Mutating a nanobody against a bacterial immunity protein

The target was a bacterial immunity protein, or possibly one domain of it: MSTIKDIILNESVADVLTALIPGSSYPRIDRMYVDYKFEVIKSGELQRTFEKLFADGVFATDNNGHPIKGPKWVAPGFVTSKKYGPAS

The starting binder was a nanobody, numbered here sequentially along its chain: EVQLVESGGGLVQPGGSLRLSCAASGFTLGLSYMSWVRQAPGKGLEWIGRIFMNYSIDYNPSLKSLVTISRDNSKNTLYLQMNSLRAEDTATYYCARALSGLTRAFDIWGQGTTVTVSS

In silico complex, binder last:
């Protein structure tokens, strides 16, 4: 079981998106949920959470329209505690 | 509560052009995977293309030279520009939302708008 799979299975959708989008992309996280926790896709939770994170100021868009850290962005607990190691 | 409404269909002559619109309500269209899909009379569904945020737009390779997908986020509206129309482009055109970029399974569909290409 990979470190990415553990993050997808154990952490909230909001925390996963908040932590991983700045170093990756929404389409890549979408694939991770399709692969490891499809119910999050099927229920619409991933899409609703993504939209909410923009509304809450956690994300903003850069000049190219891609998601970047917004004014309310804060690293989730699993990142700051290094739950999955320094590279997580 | 969420809704998609297509418009802009009608009768057009071969070689003509037409722009279809898809107005979304109840969700943010610019943050969603949105597709155009068509169904010719007596035929199955044919996927036209998909747009998501400002990533590259994906098109059905067989239709890529004939269509352009665009979006106006301020109006929460998706567009399909069609050029050099042929009789085989006669179809009902739908916009649809997918919950993932890895699937053509759509959770929300519009009612469709019909395009007839006839001389």
């Amino acid at each position: 079981m990979s470190t990415i799979k553990d993050i997808i299975l154990n952490e909230s959708v909001a925390d996963v998106l908040t932590a991983l989008i700045p170093g990756s992309s929404y389409p890549r996280i979408d694939r991770m949920y399709v692969d490891y926790k499809f119910e999050v896709i099927k229920s619409g939770e991933l899409q609703r959470t993504f939209e909410k994170l923009f509304a809450d100021g956690v994300f903003a868009t850069d000049n190219n329209g891609h998601p970047i850290k917004g004014p309310k962005w804060v690293a989730p607990g699993f990142v700051t505690s290094k739950k999955y190691g320094p590279a997580s | 509560e969420v809704q998609l409404v297509e418009s802009g269909g009608g009768l057009v002559q071969p070689g003509g052009s037409l722009r279809l619109s898809c107005a979304a309500s109840g969700f943010t269209l610019g943050l969603s995977y949105m597709s155009w899909v068509r169904q010719a009379p007596g035929k199955g569904l044919e996927w036209i293309g998909r747009i998501f945020m400002n990533y590259s737009i994906d098109y059905n390779p067989s239709l890529k030279s004939l269509v352009t997908i665009s979006r106006d986020n301020s109006k929460n509206t998706l567009y399909l520009q069609m050029n050099s129309l042929r009789a085989e482009d006669t179809a009902t055109y739908y916009c649809a939302r997918a919950l993932s970029g890895l699937t053509r399974a759509f959770d929300i569909w519009g009612q469709g708008t019909t395009v007839t290409v006839s001389s």

All structures and binding outcomes below were predicted by computer, and none was measured.

1. The first variant combined Leu31→His and Ser100→Tyr. In the parent, meaning the best design so far, Leu31 lay against target Phe50, Glu51 and Phe54 and hydrogen-bonded through its backbone to Gln47. Binder Ser100 hydrogen-bonded to target Asp30 and touched Ile41. The predicted consequence was much worse binding, and the parent was retained. The variant could not be placed reliably on the target. A polar ring among phenylalanines or a bulky one in serine's place could each have been responsible.

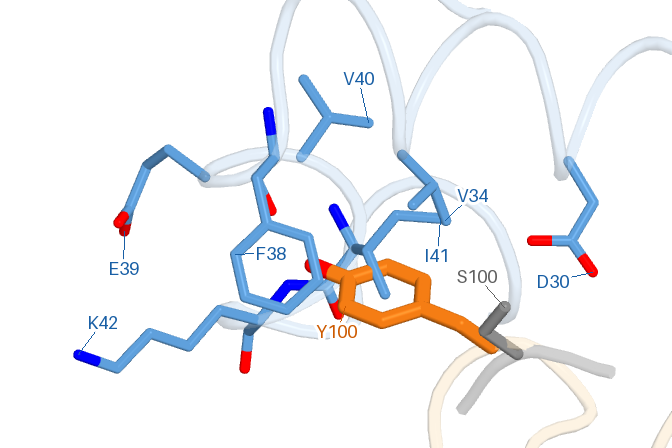
Ser100→Tyr overlaid on the parent's pose near target Asp30, Val34 and Ile41, with the old side chain gray, the new one orange and target residues blue. These views use one predicted model apiece and draw its polar contacts as dashes; a bond that most other predictions lack is treated as absent in the text.

2. Gly101→Pro altered a binder residue whose backbone hydrogen-bonded to target Asp30. With proline present, the binder's modelled hold loosened greatly, and glycine stayed. No dependable structure emerged, but proline has no amide hydrogen to offer a carboxylate and restricts the backbone, so it probably removed the bond and distorted the loop.

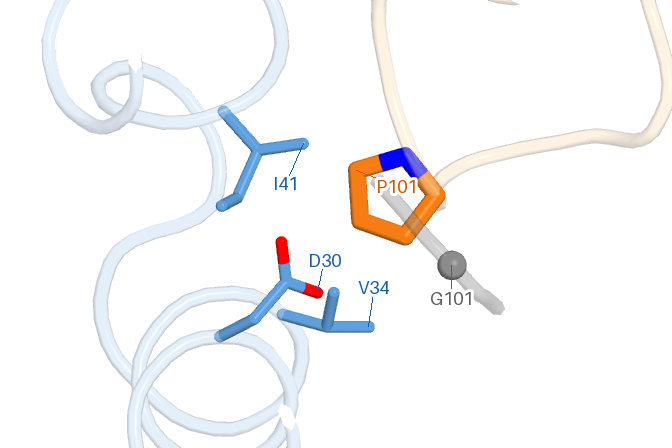
Gly101→Pro beside target Asp30, Val34 and Ile41.

3. Phe27→Arg was paired with Phe52→Tyr. Binder Phe27 only grazed target Glu51, whereas Phe52 rested against target Tyr26 and Pro27. In this variant, interaction was predicted to be strongly disfavoured, and neither mutation was kept. The binding geometry was uncertain. Burying a hydroxyl at position 52 may have been costly, or losing the ring at 27 may have unsettled the binder's first loop, CDR1.

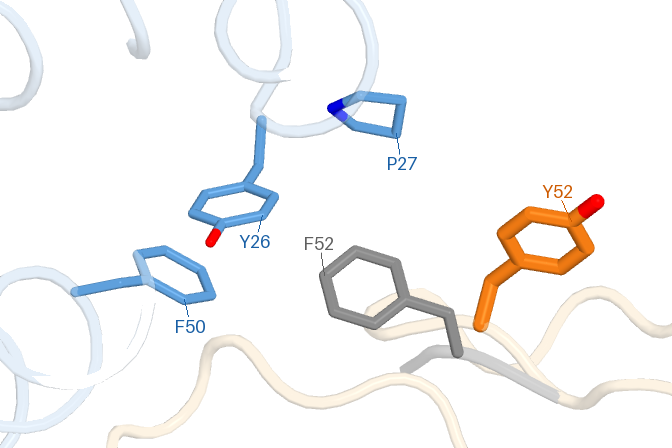
Phe52→Tyr overlaid on the parent's pose, with target Tyr26, Pro27 and Phe50.

4. Phe52→Tyr was next combined with Tyr55→Arg. Both original rings touched target Pro27, with binder Phe52 also meeting target Tyr26 and binder Tyr55 meeting target His66. Relative to the parent, the pair made the computed interaction far weaker and was discarded. No trustworthy complex was obtained. A second loss involving Tyr52 cast suspicion on its hydroxyl, although neither variant separated it from its companion.

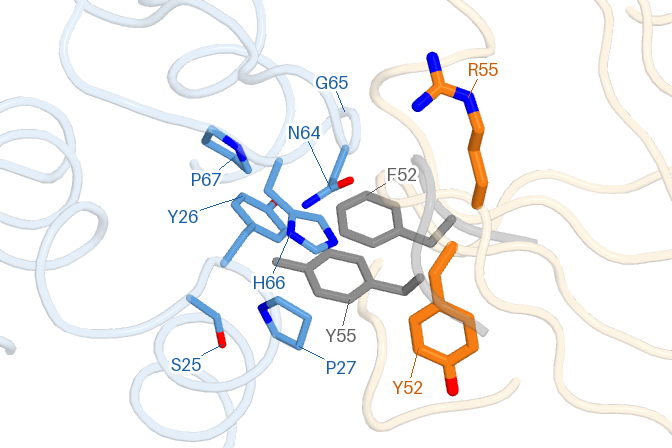
Tyr55→Arg and Phe52→Tyr overlaid on the parent's pose, near target Tyr26, Pro27 and His66.

5. Leu99→Arg replaced a side chain lying against target Lys42 and Gly44. Given this mutation, predicted binding stayed about level, and the parent was unchanged. Arginine preserved both contacts and added a hydrogen bond to the backbone of target Lys42. Its long hydrocarbon stem probably stood in for leucine, while the new bond may only have repaid the cost of displacing water and ordering a flexible side chain.

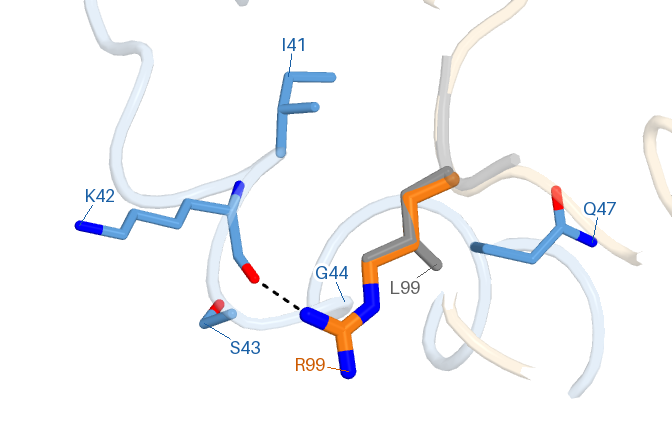
Leu99→Arg beside target Ile41, Lys42 and Gly44.

6. Leu31→Tyr and Leu99→Arg changed the leucines facing, respectively, target Phe50, Glu51 and Phe54, and target Lys42 and Gly44. The calculation returned severely impaired binding, and both leucines stayed. The new contacts could not be established. Because Leu99→Arg alone had been neutral, Tyr31 was the likelier cause, perhaps being too large to settle against the target helix.

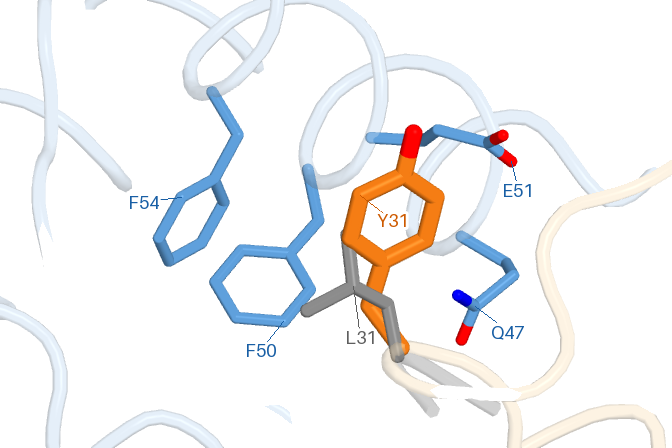
Leu31→Tyr overlaid on the parent's pose, with target Gln47, Phe50, Glu51 and Phe54.

7. Met53→Val shortened a side chain that reached target Phe50 and Pro67. Its predicted effect was a steep decline in binding, so methionine remained. The model settled on no clear arrangement. Valine is also hydrophobic, but it branches close to the backbone and probably lacked the reach and flexibility to span these two residues.

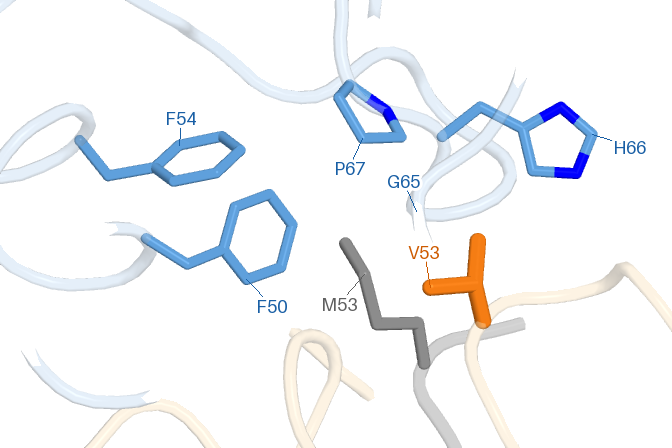
Met53→Val beside target Phe50, Phe54 and Pro67.

8. Tyr33→Arg replaced a residue that leaned on target Tyr26 and Asp30 and hydrogen-bonded to the latter. With arginine in place, the binder's hold was predicted to loosen sharply, and the mutation was dropped. A salt bridge to target Asp30 was chemically conceivable, but no reliable structure supported one. A long, charged side chain may have been hard to accommodate beside target Tyr26.

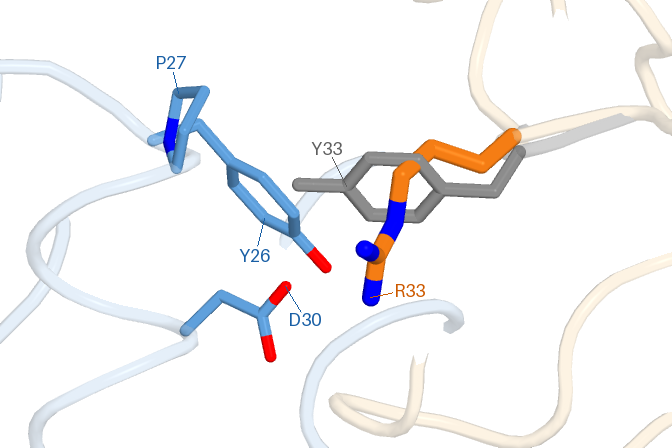
Tyr33→Arg overlaid on the parent's pose, with target Tyr26, Pro27 and Asp30.

9. Asn54→Asp put a charge on a residue that touched target Asn64 and Gly65 and hydrogen-bonded to the Asn64 backbone. In this variant, the modelled interaction was disfavoured, and the parent stood. Aspartate instead touched and hydrogen-bonded to target His66, while binder Tyr55 lost contact with target Pro27 and binder Ser100 with target Ile41. Unable to donate a hydrogen bond, the carboxylate may have reached its new partner at the expense of packing elsewhere.

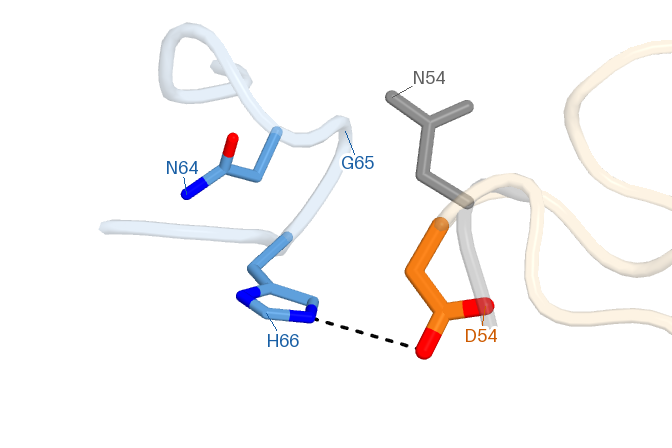
Asn54→Asp beside target Asn64, Gly65 and His66.

10. Tyr33→Leu and Gly101→Asn altered two hydrogen-bond partners of target Asp30, the first of which also touched target Tyr26. Compared with the parent, they made the predicted interaction much weaker and were set aside. The variant had no well-defined placement, and the two effects could not be separated. Leucine lacked the hydroxyl, while asparagine may have crowded a turn suited to glycine.

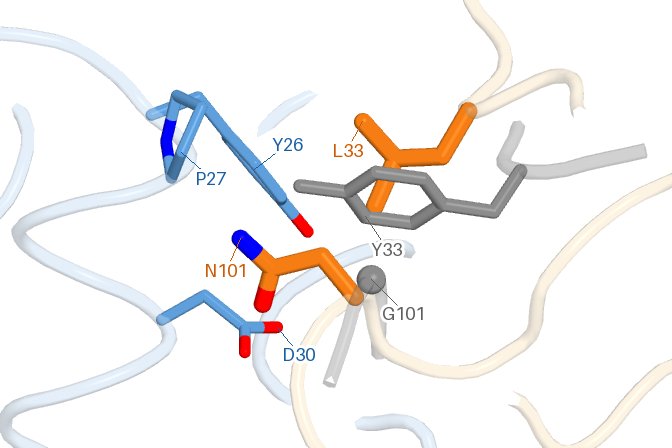
Tyr33→Leu and Gly101→Asn near target Tyr26, Pro27 and Asp30.

11. Ser100→Asp changed the small residue that hydrogen-bonded to target Asp30 and touched Ile41. Given this mutation, computed binding dropped steeply, and serine was retained. Although no credible complex was available for inspection, replacing a hydrogen-bond donor with a carboxylate probably set two negative charges against each other.

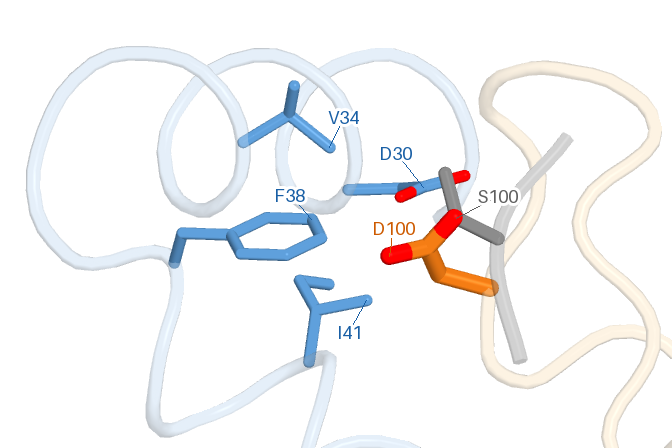
Ser100→Asp overlaid on the parent's pose, with target Asp30, Val34, Phe38 and Ile41.

12. Leu102→His replaced a side chain resting on target Arg31 and Val34. The model indicated improved binding, and this variant became the parent. Histidine lay against target Asp30 and Arg31 and hydrogen-bonded to the backbone of target Pro27. Its ring, able both to pack and to donate a hydrogen bond, apparently suited this polar stretch of helix better than leucine did.

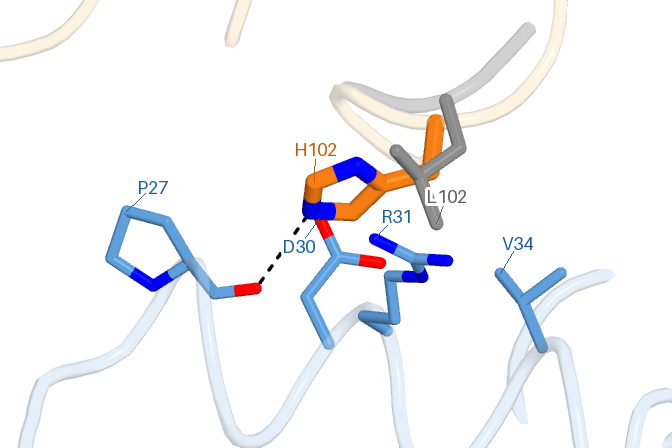
Leu102→His beside target Pro27, Asp30, Arg31 and Val34.

13. Asn54→Gly removed the side chain from the residue that met target Asn64 and Gly65 and bonded to the Asn64 backbone. The predicted consequence was better binding, and Gly54 joined His102 in the parent. Glycine formed a backbone-to-backbone hydrogen bond with target Gly65. Its small size and conformational freedom probably let the two main chains meet directly.

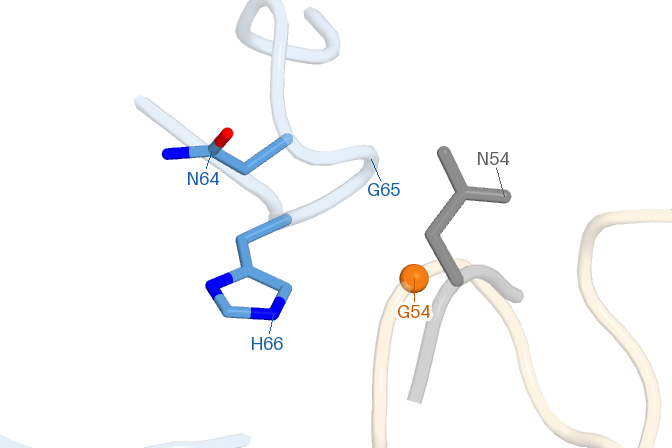
Asn54→Gly beside target Asn64, Gly65 and His66.

14. Thr103→Ile and Ala105→Leu enlarged two residues of the binder's CDR3 loop that had no persistent target contact. With both present, the modelled hold tightened, and both were carried forward. Ile103 settled against target Val34 and Phe38, while Leu105 merely brushed target Phe38, Ile41 and Lys42. Binder Leu99 gained packing against target Lys42 but lost Gly44, and binder Leu31 lost target Phe50. Covering more hydrophobic surface was a plausible source of the gain, though neither mutation was tested alone.

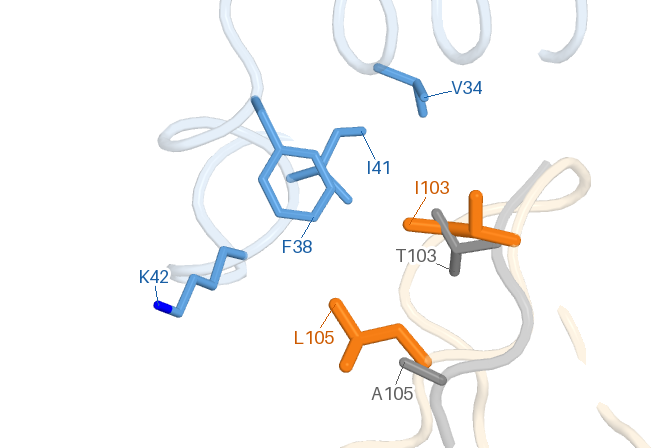
Thr103→Ile and Ala105→Leu near target Val34, Phe38, Ile41 and Lys42.

15. Arg97→Phe was combined with Ser100→Gly. Arg97 had no lasting contact with the target, whereas Ser100 engaged target Asp30 and Ile41. In this variant, interaction was predicted to be heavily disfavoured, and the parent was kept. How it would sit on the target was unresolved. Losing the serine hydroxyl could have explained the result, as could losing an arginine that perhaps supported the base of CDR3.

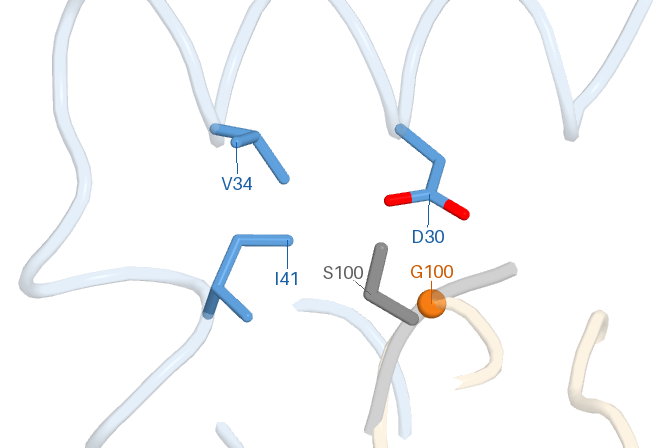
Ser100→Gly overlaid on the parent's pose, with target Asp30, Val34 and Ile41.

16. Tyr55→Val removed the ring that lay against target Pro27 and His66. Relative to the parent, it made the computed interaction weaker and was not adopted. Valine found no stable contact, binder Gly54 lost its bond to target Gly65, and binder Ser100 no longer packed against target Ile41. The broad ring had probably helped to seat the surrounding CDR2 loop.

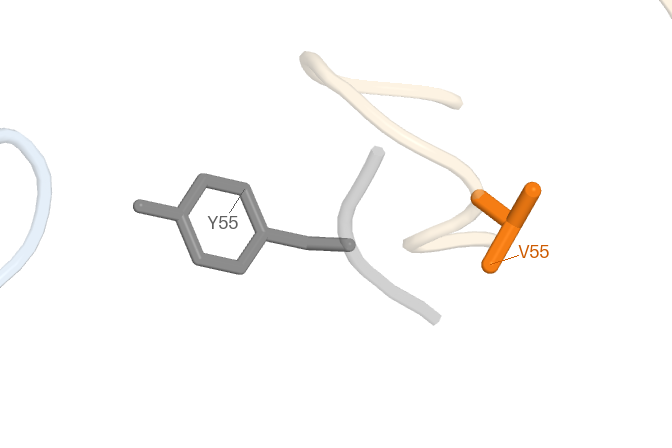
Tyr55→Val with the parent overlaid on the variant's pose and no target residue near enough to draw.

17. Tyr33→Ile accompanied His102→Gln. Tyr33 touched target Tyr26 and bonded to Asp30, while His102 touched target Asp30 and Arg31 and bonded to the Pro27 backbone. Given both mutations, predicted binding stayed roughly level, and the parent remained. Glutamine reproduced histidine's contacts and added a hydrogen bond to target Arg31, whereas isoleucine only skimmed the target. Binder Tyr55 gained a bond to the backbone of target Tyr26, but binder Ser32 lost one to target Gln47, and binder Phe52 parted from target Pro27. Gains may have offset losses, and the Tyr33 hydroxyl appeared dispensable in this setting.

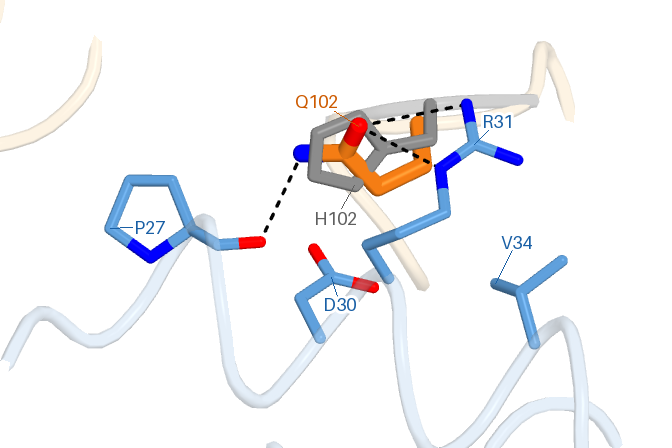
His102→Gln beside target Pro27, Asp30, Arg31 and Val34.

18. Phe27→Ile changed a binder residue in only glancing contact with target Glu51. The model returned essentially unaltered binding, so phenylalanine stayed. Isoleucine made no consistent contact. Binder Leu31 and Leu99 regained target Phe50 and Gly44, respectively, while binder Thr28 and Ser32 lost hydrogen bonds to target Glu51 and Gln47. This peripheral position seemed to tolerate another hydrophobic residue through compensating adjustments.

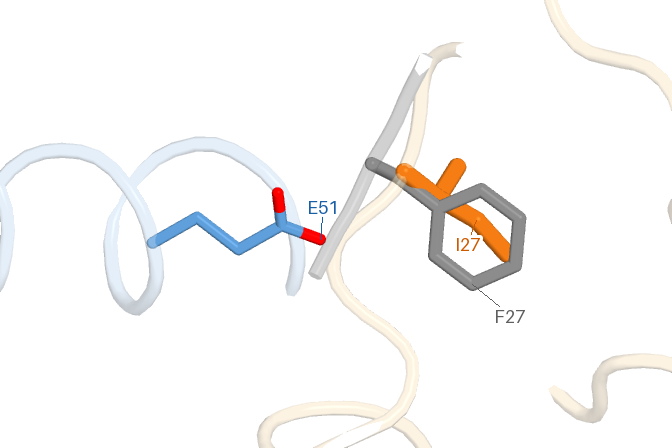
Phe27→Ile near target Glu51.

19. Phe52→Ile replaced the ring that by now contacted target Tyr26, Pro27 and Phe50. Its predicted effect was worse binding, and it was rejected. Isoleucine barely reached target Pro27. Binder Met53 left target Phe50 and Pro67 for Tyr26, and binder Gly54 lost its bond to target Gly65, although binder Leu31 recovered target Phe50. Methionine may have shifted toward the vacated space, drawing CDR2 out of position.

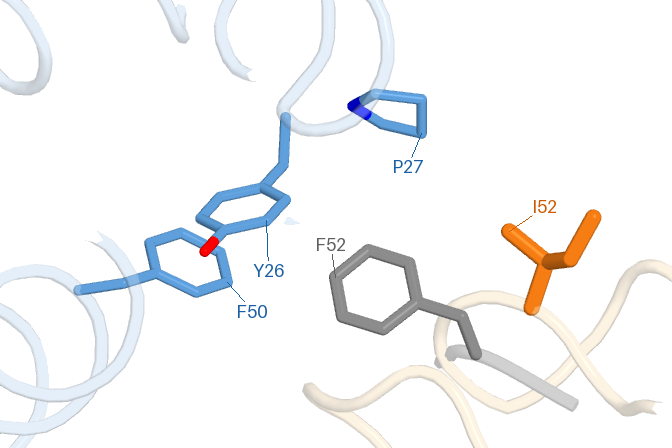
Phe52→Ile beside target Tyr26, Pro27 and Phe50.

The best design was variant 14, which carried Asn54→Gly, Leu102→His, Thr103→Ile and Ala105→Leu and was predicted to bind far better than the starting nanobody: EVQLVESGGGLVQPGGSLRLSCAASGFTLGLSYMSWVRQAPGKGLEWIGRIFMGYSIDYNPSLKSLVTISRDNSKNTLYLQMNSLRAEDTATYYCARALSGHIRLFDIWGQGTTVTVSS

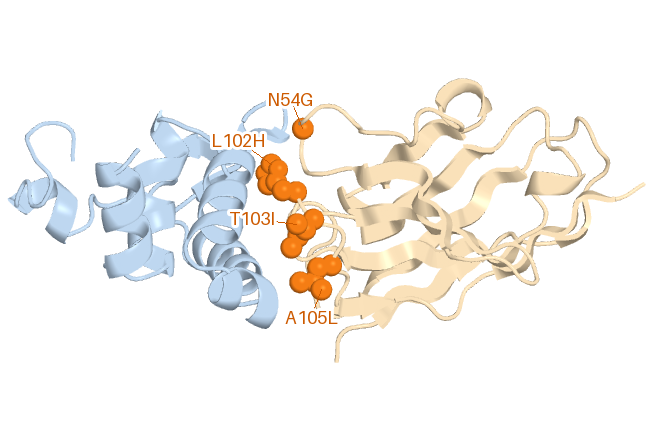
The whole final complex, with the target pale blue, the binder pale orange and side chains that differ from the start shown as orange spheres.

Taken together, the predictions favoured a binder that surrounded target Asp30 with neutral hydrogen-bond donors and covered the nearby hydrophobic patches. Binder Tyr33, Ser100 and the Gly101 backbone supplied the donors, although Tyr33 could give way to isoleucine alongside Gln102. Binder position 102 suited a polar side chain able to reach the backbone of target Pro27. Larger hydrophobic residues at binder positions 103 and 105 were favoured as a pair, near target Val34 and Phe38.

In CDR2, the predictions favoured phenylalanine at 52 and tyrosine at 55 around target Pro27, a long, flexible methionine at 53 against target Phe50, Phe54 and Pro67, and glycine at 54 for backbone pairing with target Gly65. In CDR1, Leu31 lay against target Glu51 and Phe54, flanked by hydrogen bonds from binder Thr28 and Ser32. Binder positions 27 and 99 tolerated isoleucine and arginine, respectively, without benefit.

The binder mutations to avoid, by these predictions, were aspartate at 54 or 100, proline at 101, arginine at 33, smaller branched side chains at 52, 53 or 55, and probably tyrosine at 31. Tyrosine at 52 remained suspect. An added hydrogen bond did not by itself ensure better predicted binding, which appeared to depend as much on preserving the fit of neighbouring residues.